The surface to be gripped here sets a mixed chemical problem. Two helices and the loops beside them present small nonpolar side chains (Ala21, Val24, Ala61) next to Leu25, Pro26, Leu62 and Pro63, but charges of both signs stand among them: Arg14, Arg20 and Arg58 against Glu16, Asp17 and Glu47. A binder has to cover the greasy parts without stranding polar groups there, and has to meet each charge with a suitable partner. The target is NapD from Gammaproteobacteria, a chaperone that helps the periplasmic nitrate reductase mature. The binder is a nanobody of 116 residues, numbered sequentially along the chain rather than by an antibody scheme. All structures and binding effects described here were computed by a structure prediction model; none was measured at the bench.

Target sequence: MNLSGILVVVPPARVEDATRALNVLPGVEVHHVEPATGRIVVVQEAETVEGEVAALCRIKALPGVMLAEMVYHVFDETPPERDAIPAEMAES

Starting nanobody sequence: EVQLVESGGGLVQAGGSLRLFCAASGFTISNQVLAWLRQAPGKRREWVALIFSDGLANYADSVKDRFTISRDNAKNTVSLQMNSLKPEDTAIYFCARGSIYTPALWGQGTQVTVSS

Here is the predicted structure of the unmutated complex.
């Protein structure tokens, strides 16, 4: 499971339509909107890197999008226990 | 109450055409973004097309040049004209309204089946 934080920039006049469009895309959720500057932050989820890239391209293609840039990327936590569990425990 | 209702689905042969309709009630669509999405059995829901409040439309690559989304603000409806249908277009098709502060509103869906 891959999660991406994407900054989307549109003209301020397009912010409402762009936000509404982003909120209808599967795996995309709008987390922050700055109407005066046309900046929108979304989180996008995909099963694969290819799906992540396709979703970014789809966002870039929306009418009025001047910029769509991945600003962070996260995937499902791995089982390795951060808290220094002995290696034989990195078990199952 | 606020809802979207899809209609126009059915069985059609490959290469054929079908037109879906989405009727909105409880709100006016004139300043809304509307979309069509679809979900095939065992697949995740995928975006098909959307239309901005001013009529600008955007399409998934898989349906571009074959599907056309339209809005009729006077009738409070959105439609999807589907031409050159392929078996891989078989899915439940959903109409959706985007939102700024709340989750998108979804319809119940209409089945489209394209036989070879």
């Amino acid at each position: 499971m891959n999660l991406s934080g994407i900054l989307v920039v549109v003209p301020p006049a397009r912010v409402e339509d762009a936000t509404r469009a982003l909120n209808v895309l599967p795996g995309v959720e709008v987390h922050h909107v700055e109407p005066a500057t046309g900046r929108i932050v979304v989180v996008q989820e995909a099963e694969t890197v290819e799906g992540e890239v396709a979703a970014l391209c789809r966002i870039k293609a929306l009418p009025g999008v001047m910029l769509a840039e991945m600003v962070y990327h996260v995937f499902d936590e791995t089982p390795p226990e951060r808290d220094a569990i002995p290696a034989e425990m990195a078990e199952s | 109450e606020v809802q979207l209702v899809e209609s126009g689905g059915g069985l059609v042969q490959a290469g054929g055409s079908l037109r879906l309709f989405c009727a909105a009630s409880g709100f006016t669509i004139s300043n809304q973004v509307l979309a069509w999405l679809r979900q095939a059995p065992g697949k995740r829901r995928e975006w098909v097309a959307l239309i901005f409040s001013d009529g600008l439309a955007n399409y998934a690559d898989s349906v571009k040049d074959r599907f056309t989304i339209s809005r009729d603000n006077a009738k409070n409806t959105v439609s999807l004209q589907m031409n050159s249908l392929k078996p891989e277009d078989t899915a439940i098709y959903f109409c959706a309204r985007g939102s700024i502060y709340t989750p998108a509103l979804w319809g119940q869906g209409t089945q489209v089946t394209v036989s070879s």

In the starting model, CDR2 did much of the work. Leu50 lay against the target's Ala21 and Leu62, Phe52 covered Arg14, Asp17, Ala21 and Pro63, and Asp54 formed a salt bridge with Arg14. CDR3 added Ile100, resting on Glu16, Thr19 and Arg20, while framework residue Arg44 paired with Glu47.

The first variant combined Phe52 to Tyr and Leu56 to Lys in CDR2 with Ser99 to Glu in CDR3. Predicted binding was stronger, and all three substitutions were carried forward. Phe52 had made only nonpolar contact; Tyr52 kept Asp17, Ala21 and Pro63, gave up Arg14, and added a side-chain hydrogen bond to the backbone of Pro63. Leu56 had touched Pro63 alone, whereas Lys56 also lay along Arg14, despite the like charge. Glu99 kept the backbone hydrogen bond to Asn23 that Ser99 had made. An aromatic ring with a polar hydroxyl probably suits a site that is both greasy and polar, but the three effects cannot be separated.

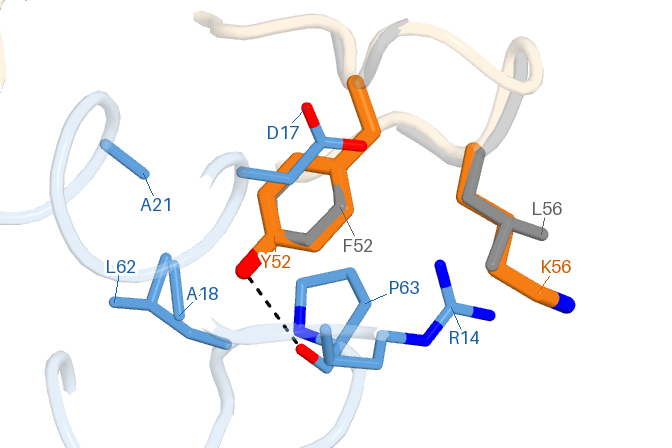
Phe52 to Tyr and Leu56 to Lys near target residues Arg14, Asp17, Ala21 and Pro63, with the old side chains in gray, the new ones in orange and the target's residues in blue. Here and below, any dashes link polar atoms that lie close in one sampled model; the description keeps to bonds found in a majority of the models.

The next variant took Leu50 to Ile and Tyr52 to Asp in CDR2, and Ile100 to Leu in CDR3. Predicted binding was weaker, so the best design so far was kept. Leu50 had rested on Ala21 and Leu62; Ile50 met Val24 instead. Asp52 gained a salt bridge with Arg14 but lost the tyrosine's contacts with Ala21 and Pro63, and it sat near the like charge of Asp17. Leu100 held the same three residues as Ile100 but lost the backbone hydrogen bond to Asn23, and Lys56 came away from Arg14. One new salt bridge probably did not repay so much lost nonpolar contact.

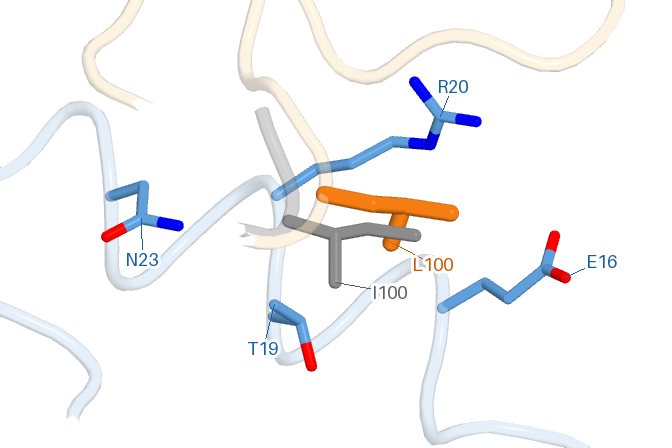
Ile100 to Leu beside target residues Glu16, Thr19, Arg20 and Asn23.

Another variant joined Ala35 to Gly, in CDR1, with Arg97 to Gly and Thr102 to Pro in CDR3. It was expected to hurt binding badly, and none of it was kept. In the best design so far, Ala35 rested on Val24, while Arg97 and Thr102 only grazed Val24 and Asn23. The model gave no reliable placement for the variant, so there are no new contacts to compare. Glycine at 35 has no side chain with which to cover Val24, which may have contributed, but the glycine and proline changes in CDR3 are equally open to suspicion.

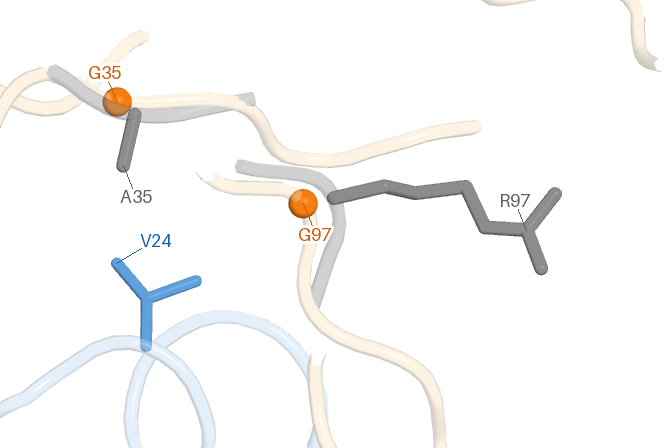
Ala35 to Gly and Arg97 to Gly near target residue Val24.

Tyr52 to Asp was then tried with Arg97 to Gln and Ile100 to Leu, leaving Leu50 in place. Predicted binding was much weaker, and the best design so far stood. Tyr52 had covered Asp17, Ala21 and Pro63 while bonding to the backbone of Pro63; Ile100 had covered Glu16, Thr19 and Arg20; Arg97 had made only marginal contact with Val24. No trustworthy pose emerged, so the fate of these contacts is unknown. Putting a negative charge at 52, close to Asp17, is a plausible part of the trouble, though the variant does not isolate it.

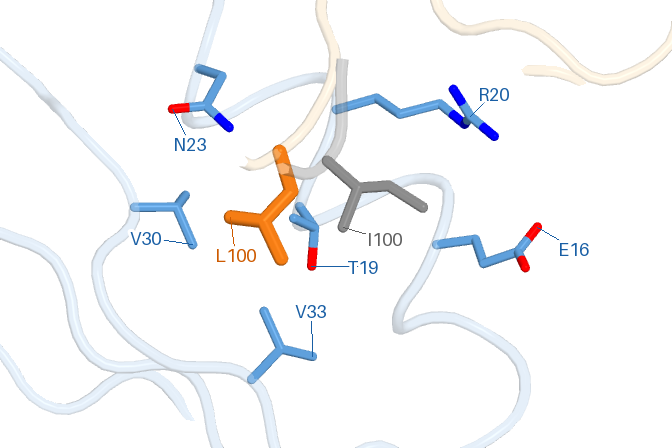
Ile100 to Leu beside target residues Glu16, Thr19, Arg20 and Asn23, with the variant laid onto the earlier design's pose.

Two neighbors in CDR3 changed next: Arg97 to Tyr and Gly98 to Arg. The predicted effect was negative, and neither substitution was carried forward. Tyr97 touched Val24 as lightly as Arg97 had. Arg98, replacing a glycine that made only marginal contact, formed a salt bridge with Glu29 and a hydrogen bond to the backbone of Asn23. Elsewhere, Glu99 paired with Arg20 and the backbone of Asn31 bonded to it, but Glu99 lost its backbone bond to Asn23, and Ile100 lost its contacts with Glu16 and Arg20. New polar contacts seem to have come at the expense of an established nonpolar one.

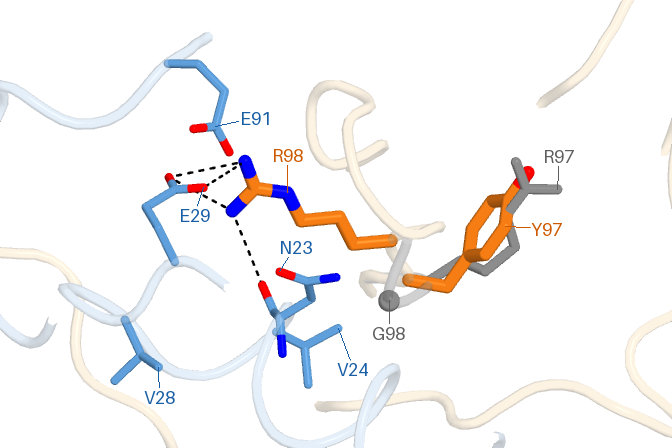
Gly98 to Arg and Arg97 to Tyr near target residues Asn23, Val24 and Glu29, with the old binder laid onto the new pose.

A variant followed with Val33 to Phe in CDR1, Tyr52 to Arg in CDR2 and Thr102 to Tyr in CDR3. Predicted binding was sharply reduced, and the earlier residues stayed. Val33 had fitted against Asp17, Arg20 and Ala21, and Tyr52 against Asp17, Ala21 and Pro63; Thr102 had only skimmed Asn23. The model could not place this variant dependably. All three new side chains are larger than the old ones, so crowding is a reasonable guess, but no single substitution can be blamed.

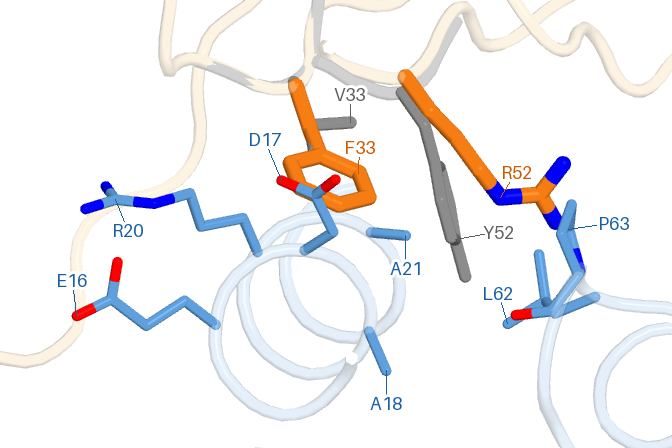
Tyr52 to Arg and Val33 to Phe near target residues Asp17, Arg20, Ala21 and Pro63, with the variant laid onto the earlier design's pose.

Asn58, at the end of the CDR2 region, was changed alone, to Ala. Predicted binding was improved, and Ala58 joined the best design so far. This came despite a loss of contacts: Asn58 had bonded to the backbone of Ala61 and rested on Pro63, while Ala58 made only light contact with Ala61, Leu62 and Pro63. A likely reason is that a polar amide is poorly suited to such nonpolar surroundings, where a small methyl group sits more comfortably.

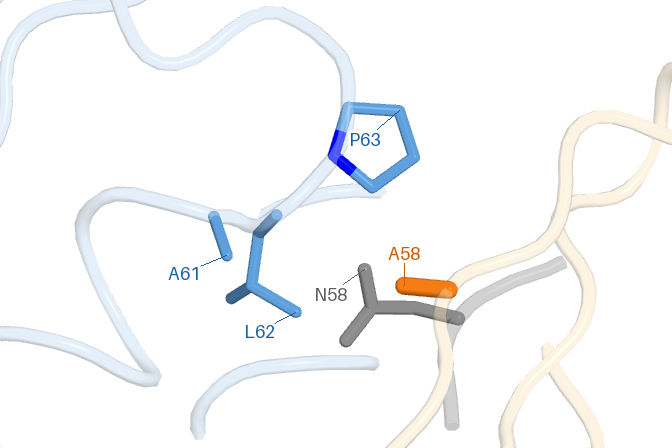
Asn58 to Ala beside target residues Ala61, Leu62 and Pro63.

In CDR3, Thr102 to Ser was paired with Ala104 to Pro. The variant was expected to help, and both substitutions were carried forward. Ser102 brushed Asn23 much as Thr102 had. Ala104 had made only slight contact with Asn23 and Val24, while Pro104 lay firmly against Val24. The larger nonpolar surface of proline may account for the gain, although the serine was never tested apart from it.

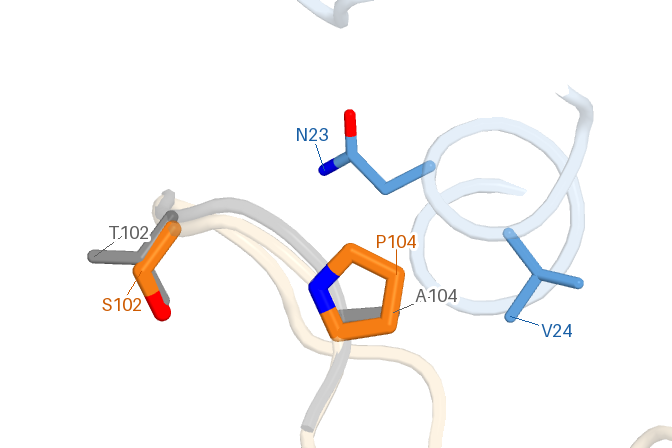
Ala104 to Pro and Thr102 to Ser near target residues Asn23 and Val24.

Lys56 to Ser in CDR2 was combined with Gly98 to Ala and Ile100 to Leu in CDR3. Predicted binding was essentially unchanged, so the best design so far was retained. Ser56 exchanged the lysine's contact with Arg14 for a hydrogen bond to it and still touched Pro63. Ala98 rested on Arg20 and Val24 and made a backbone hydrogen bond to Arg20. Leu100 kept the backbone bond to Asn23 and reached Glu16 as well as Thr19 and Arg20. Arg44, however, lost some of its contact with Glu47. The contacts do not explain why these gains brought no predicted benefit.

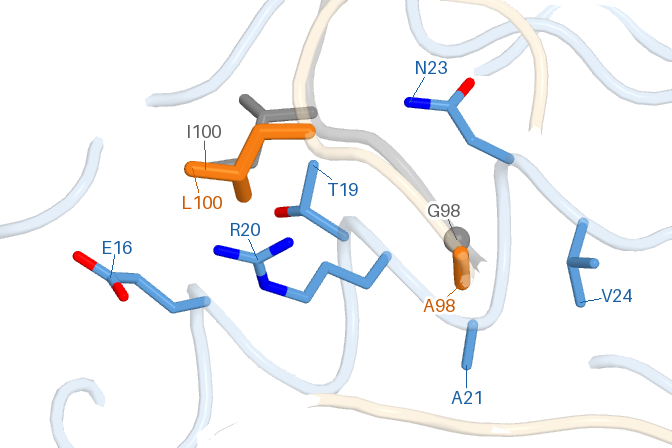
Ile100 to Leu and Gly98 to Ala near target residues Glu16, Arg20, Asn23 and Val24.

Position 58 was then changed alone again, from Ala to Trp. Predicted binding was weaker, and Ala58 stayed. Alanine had rested on Leu62 only; tryptophan spread over Ala61, Leu62 and Pro63. More contact did not mean a better prediction, perhaps because so bulky a side chain is hard to accommodate there.

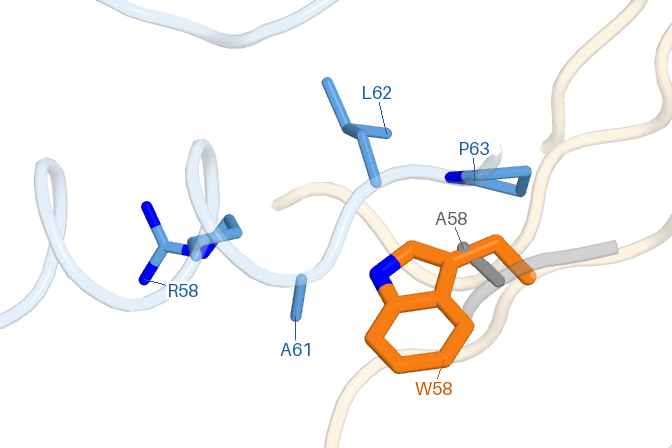
Ala58 to Trp beside target residues Ala61, Leu62 and Pro63.

The next variant carried Tyr52 to Leu, Ala58 to Asn and Pro104 to Ala. Predicted binding fell steeply, and all three earlier residues were kept. Leu52 held on to Pro63 but lost Asp17, Ala21 and the hydrogen bond to the backbone of Pro63. Asn58 made only faint contact with Ala61 and Pro63, Ala104 still lay against Val24, and Leu50 lost Ala21. Leucine is nonpolar but has neither the ring nor the hydroxyl of tyrosine, which may explain part of the drop.

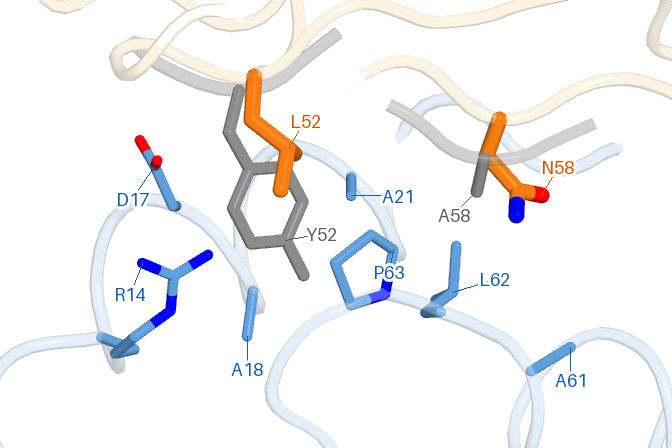
Tyr52 to Leu and Ala58 to Asn near target residues Asp17, Ala21, Ala61 and Pro63.

Gly98 to Ala and Ile100 to Leu were also tried together, with Lys56 left in place. The predicted effect was close to nil, and the best design so far did not change. Ala98 again rested on Arg20 and Val24 with a backbone bond to Arg20, and Leu100 again covered Glu16, Thr19 and Arg20 while keeping its backbone bond to Asn23. Isoleucine and leucine are similar in size and equally nonpolar, which fits the even result.

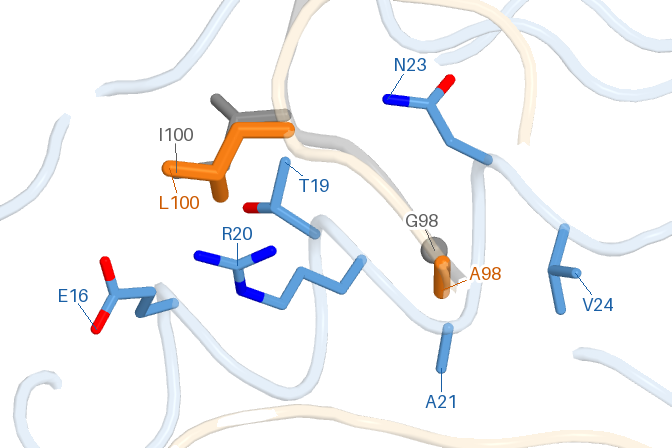
Ile100 to Leu and Gly98 to Ala, without the change at 56, near target residues Glu16, Thr19, Arg20 and Asn23.

Three CDR2 positions changed at once: Leu50 to Gln, Ser53 to Leu and Asp54 to Pro. Predicted binding was far weaker, and none of the three was adopted. Leu50 had covered Ala21 and Leu62, Ser53 had bonded to Asp17 through both backbone and side chain, and Asp54 had paired with Arg14. The variant had no dependable pose. Its new side chains cannot offer the same nonpolar contact at 50, side-chain hydrogen bond at 53 or charge at 54, so a combined loss is the likeliest reading.

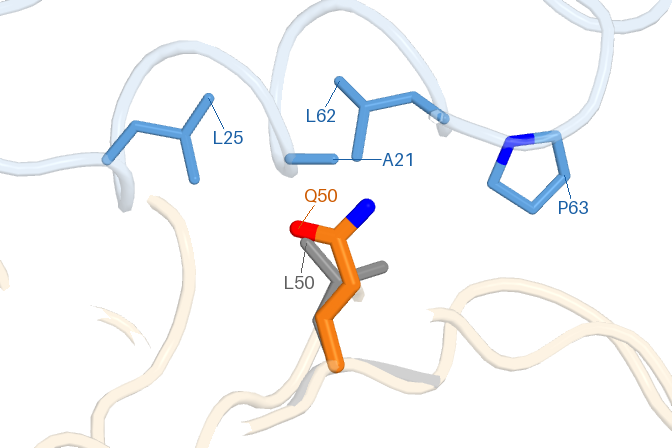
Leu50 to Gln near target residues Ala21, Leu25, Leu62 and Pro63, with the variant laid onto the earlier design's pose.

Tyr52 to Arg came back, this time with Ala58 to Met. The variant was expected to hurt binding severely, and Tyr52 and Ala58 remained. Tyr52 had joined Asp17, Ala21 and Pro63, and Ala58 had rested on Leu62. The prediction gave no firm arrangement to set against these. Arginine could in principle attract Asp17, but it would also bring positive charge near Arg14, and the larger methionine may have added to the problem.

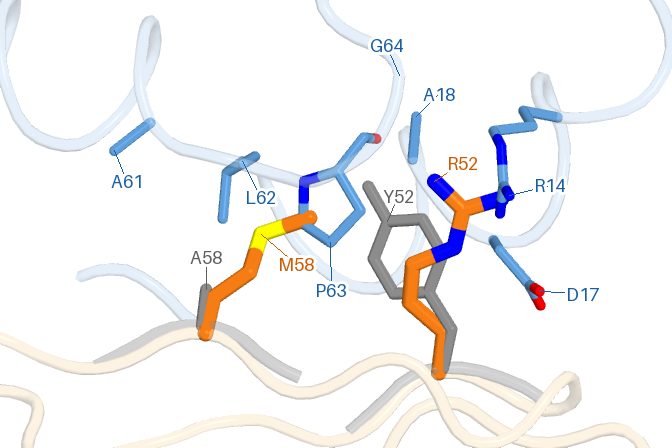
Tyr52 to Arg and Ala58 to Met near target residues Arg14, Asp17, Leu62 and Pro63, with the variant laid onto the earlier design's pose.

Leu50 was next changed on its own, to Asp. Predicted binding was drastically reduced, and Leu50 was kept. Leucine had lain snugly against Ala21 and Leu62; aspartate only skimmed both. A charged group facing two nonpolar side chains, with no basic partner in contact, is a probable cause, and here no other substitution clouds the comparison.

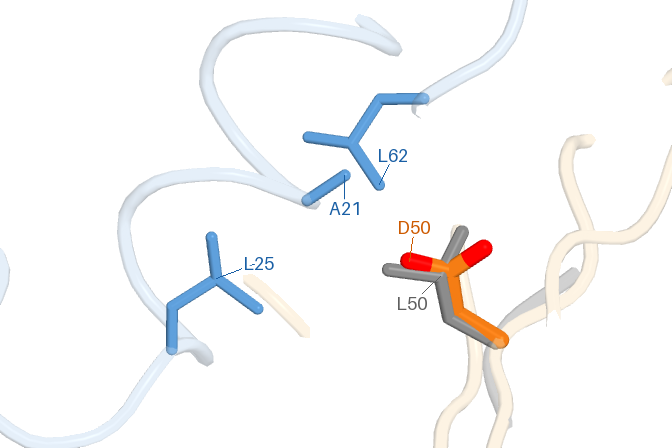
Leu50 to Asp beside target residues Ala21, Leu25 and Leu62.

A further variant brought together Leu50 to Met, Tyr52 to Lys and Ala58 to Tyr. Predicted binding was again much weaker, leaving the best design so far as it was. The three original residues had covered Ala21 and Leu62, then Asp17, Ala21 and Pro63, and finally Leu62. The model reached no settled pose. Lysine lacks the aromatic ring of Tyr52, and tyrosine is far bulkier than Ala58; either might matter, but the result does not tell them apart.

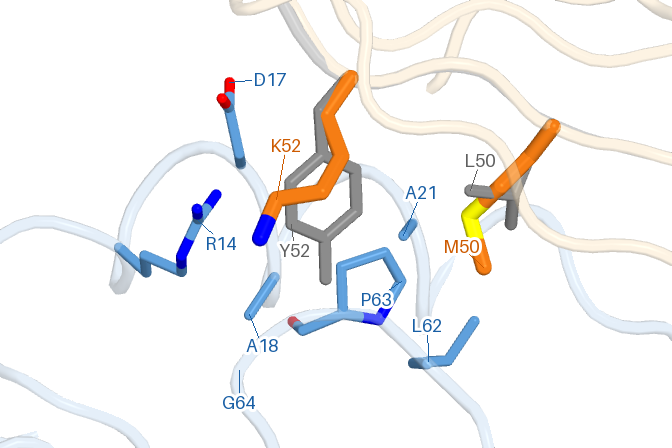
Tyr52 to Lys and Leu50 to Met near target residues Asp17, Ala21, Leu62 and Pro63, with the variant laid onto the earlier design's pose.

The overall best was therefore the design that combined Tyr52, Lys56, Ala58, Glu99, Ser102 and Pro104. Its predicted binding was far stronger than that of the starting nanobody, and its modelled interface was confident.

Final nanobody sequence: EVQLVESGGGLVQAGGSLRLFCAASGFTISNQVLAWLRQAPGKRREWVALIYSDGKAAYADSVKDRFTISRDNAKNTVSLQMNSLKPEDTAIYFCARGEIYSPPLWGQGTQVTVSS

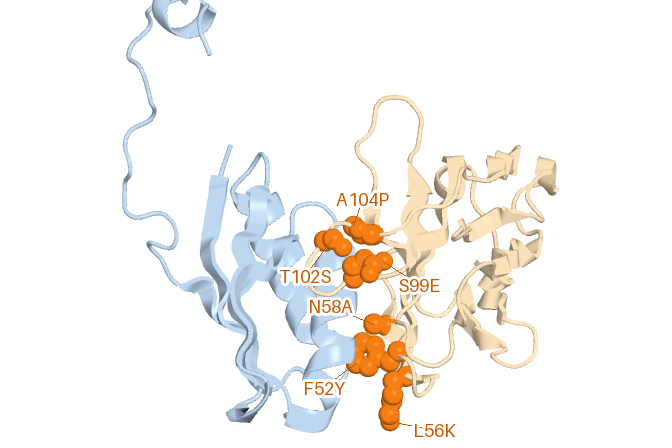
The whole final complex, with the target in pale blue, the binder in pale orange and the side chains that differ from the start shown as orange spheres.

Taken together, the predictions favor a binder that meets the target's Ala21, Leu62 and Pro63 with well-fitted nonpolar and aromatic groups. Position 50 is best served by leucine: aspartate alone was predicted to be very harmful, and isoleucine, glutamine and methionine appeared only in losing combinations. Position 52 seems to want tyrosine, which pairs a ring with a hydrogen bond to the backbone of Pro63; aspartate, arginine, lysine and leucine all fared worse there, though never alone. Position 58 favors a small nonpolar residue, since alanine beat both asparagine and tryptophan in single comparisons. At 100, isoleucine or leucine should serve against Thr19 and Arg20, and at 104 proline is a promising cover for Val24, with less certainty because it arrived with another change. Ser53 and Asp54 are worth keeping for Asp17 and Arg14, although they were only tested together with a change at 50. Position 56 looks more forgiving, as lysine and serine gave similar predictions in context. What to avoid is charge facing the nonpolar patch, bulk at 58, and the assumption that more contacts mean stronger predicted binding.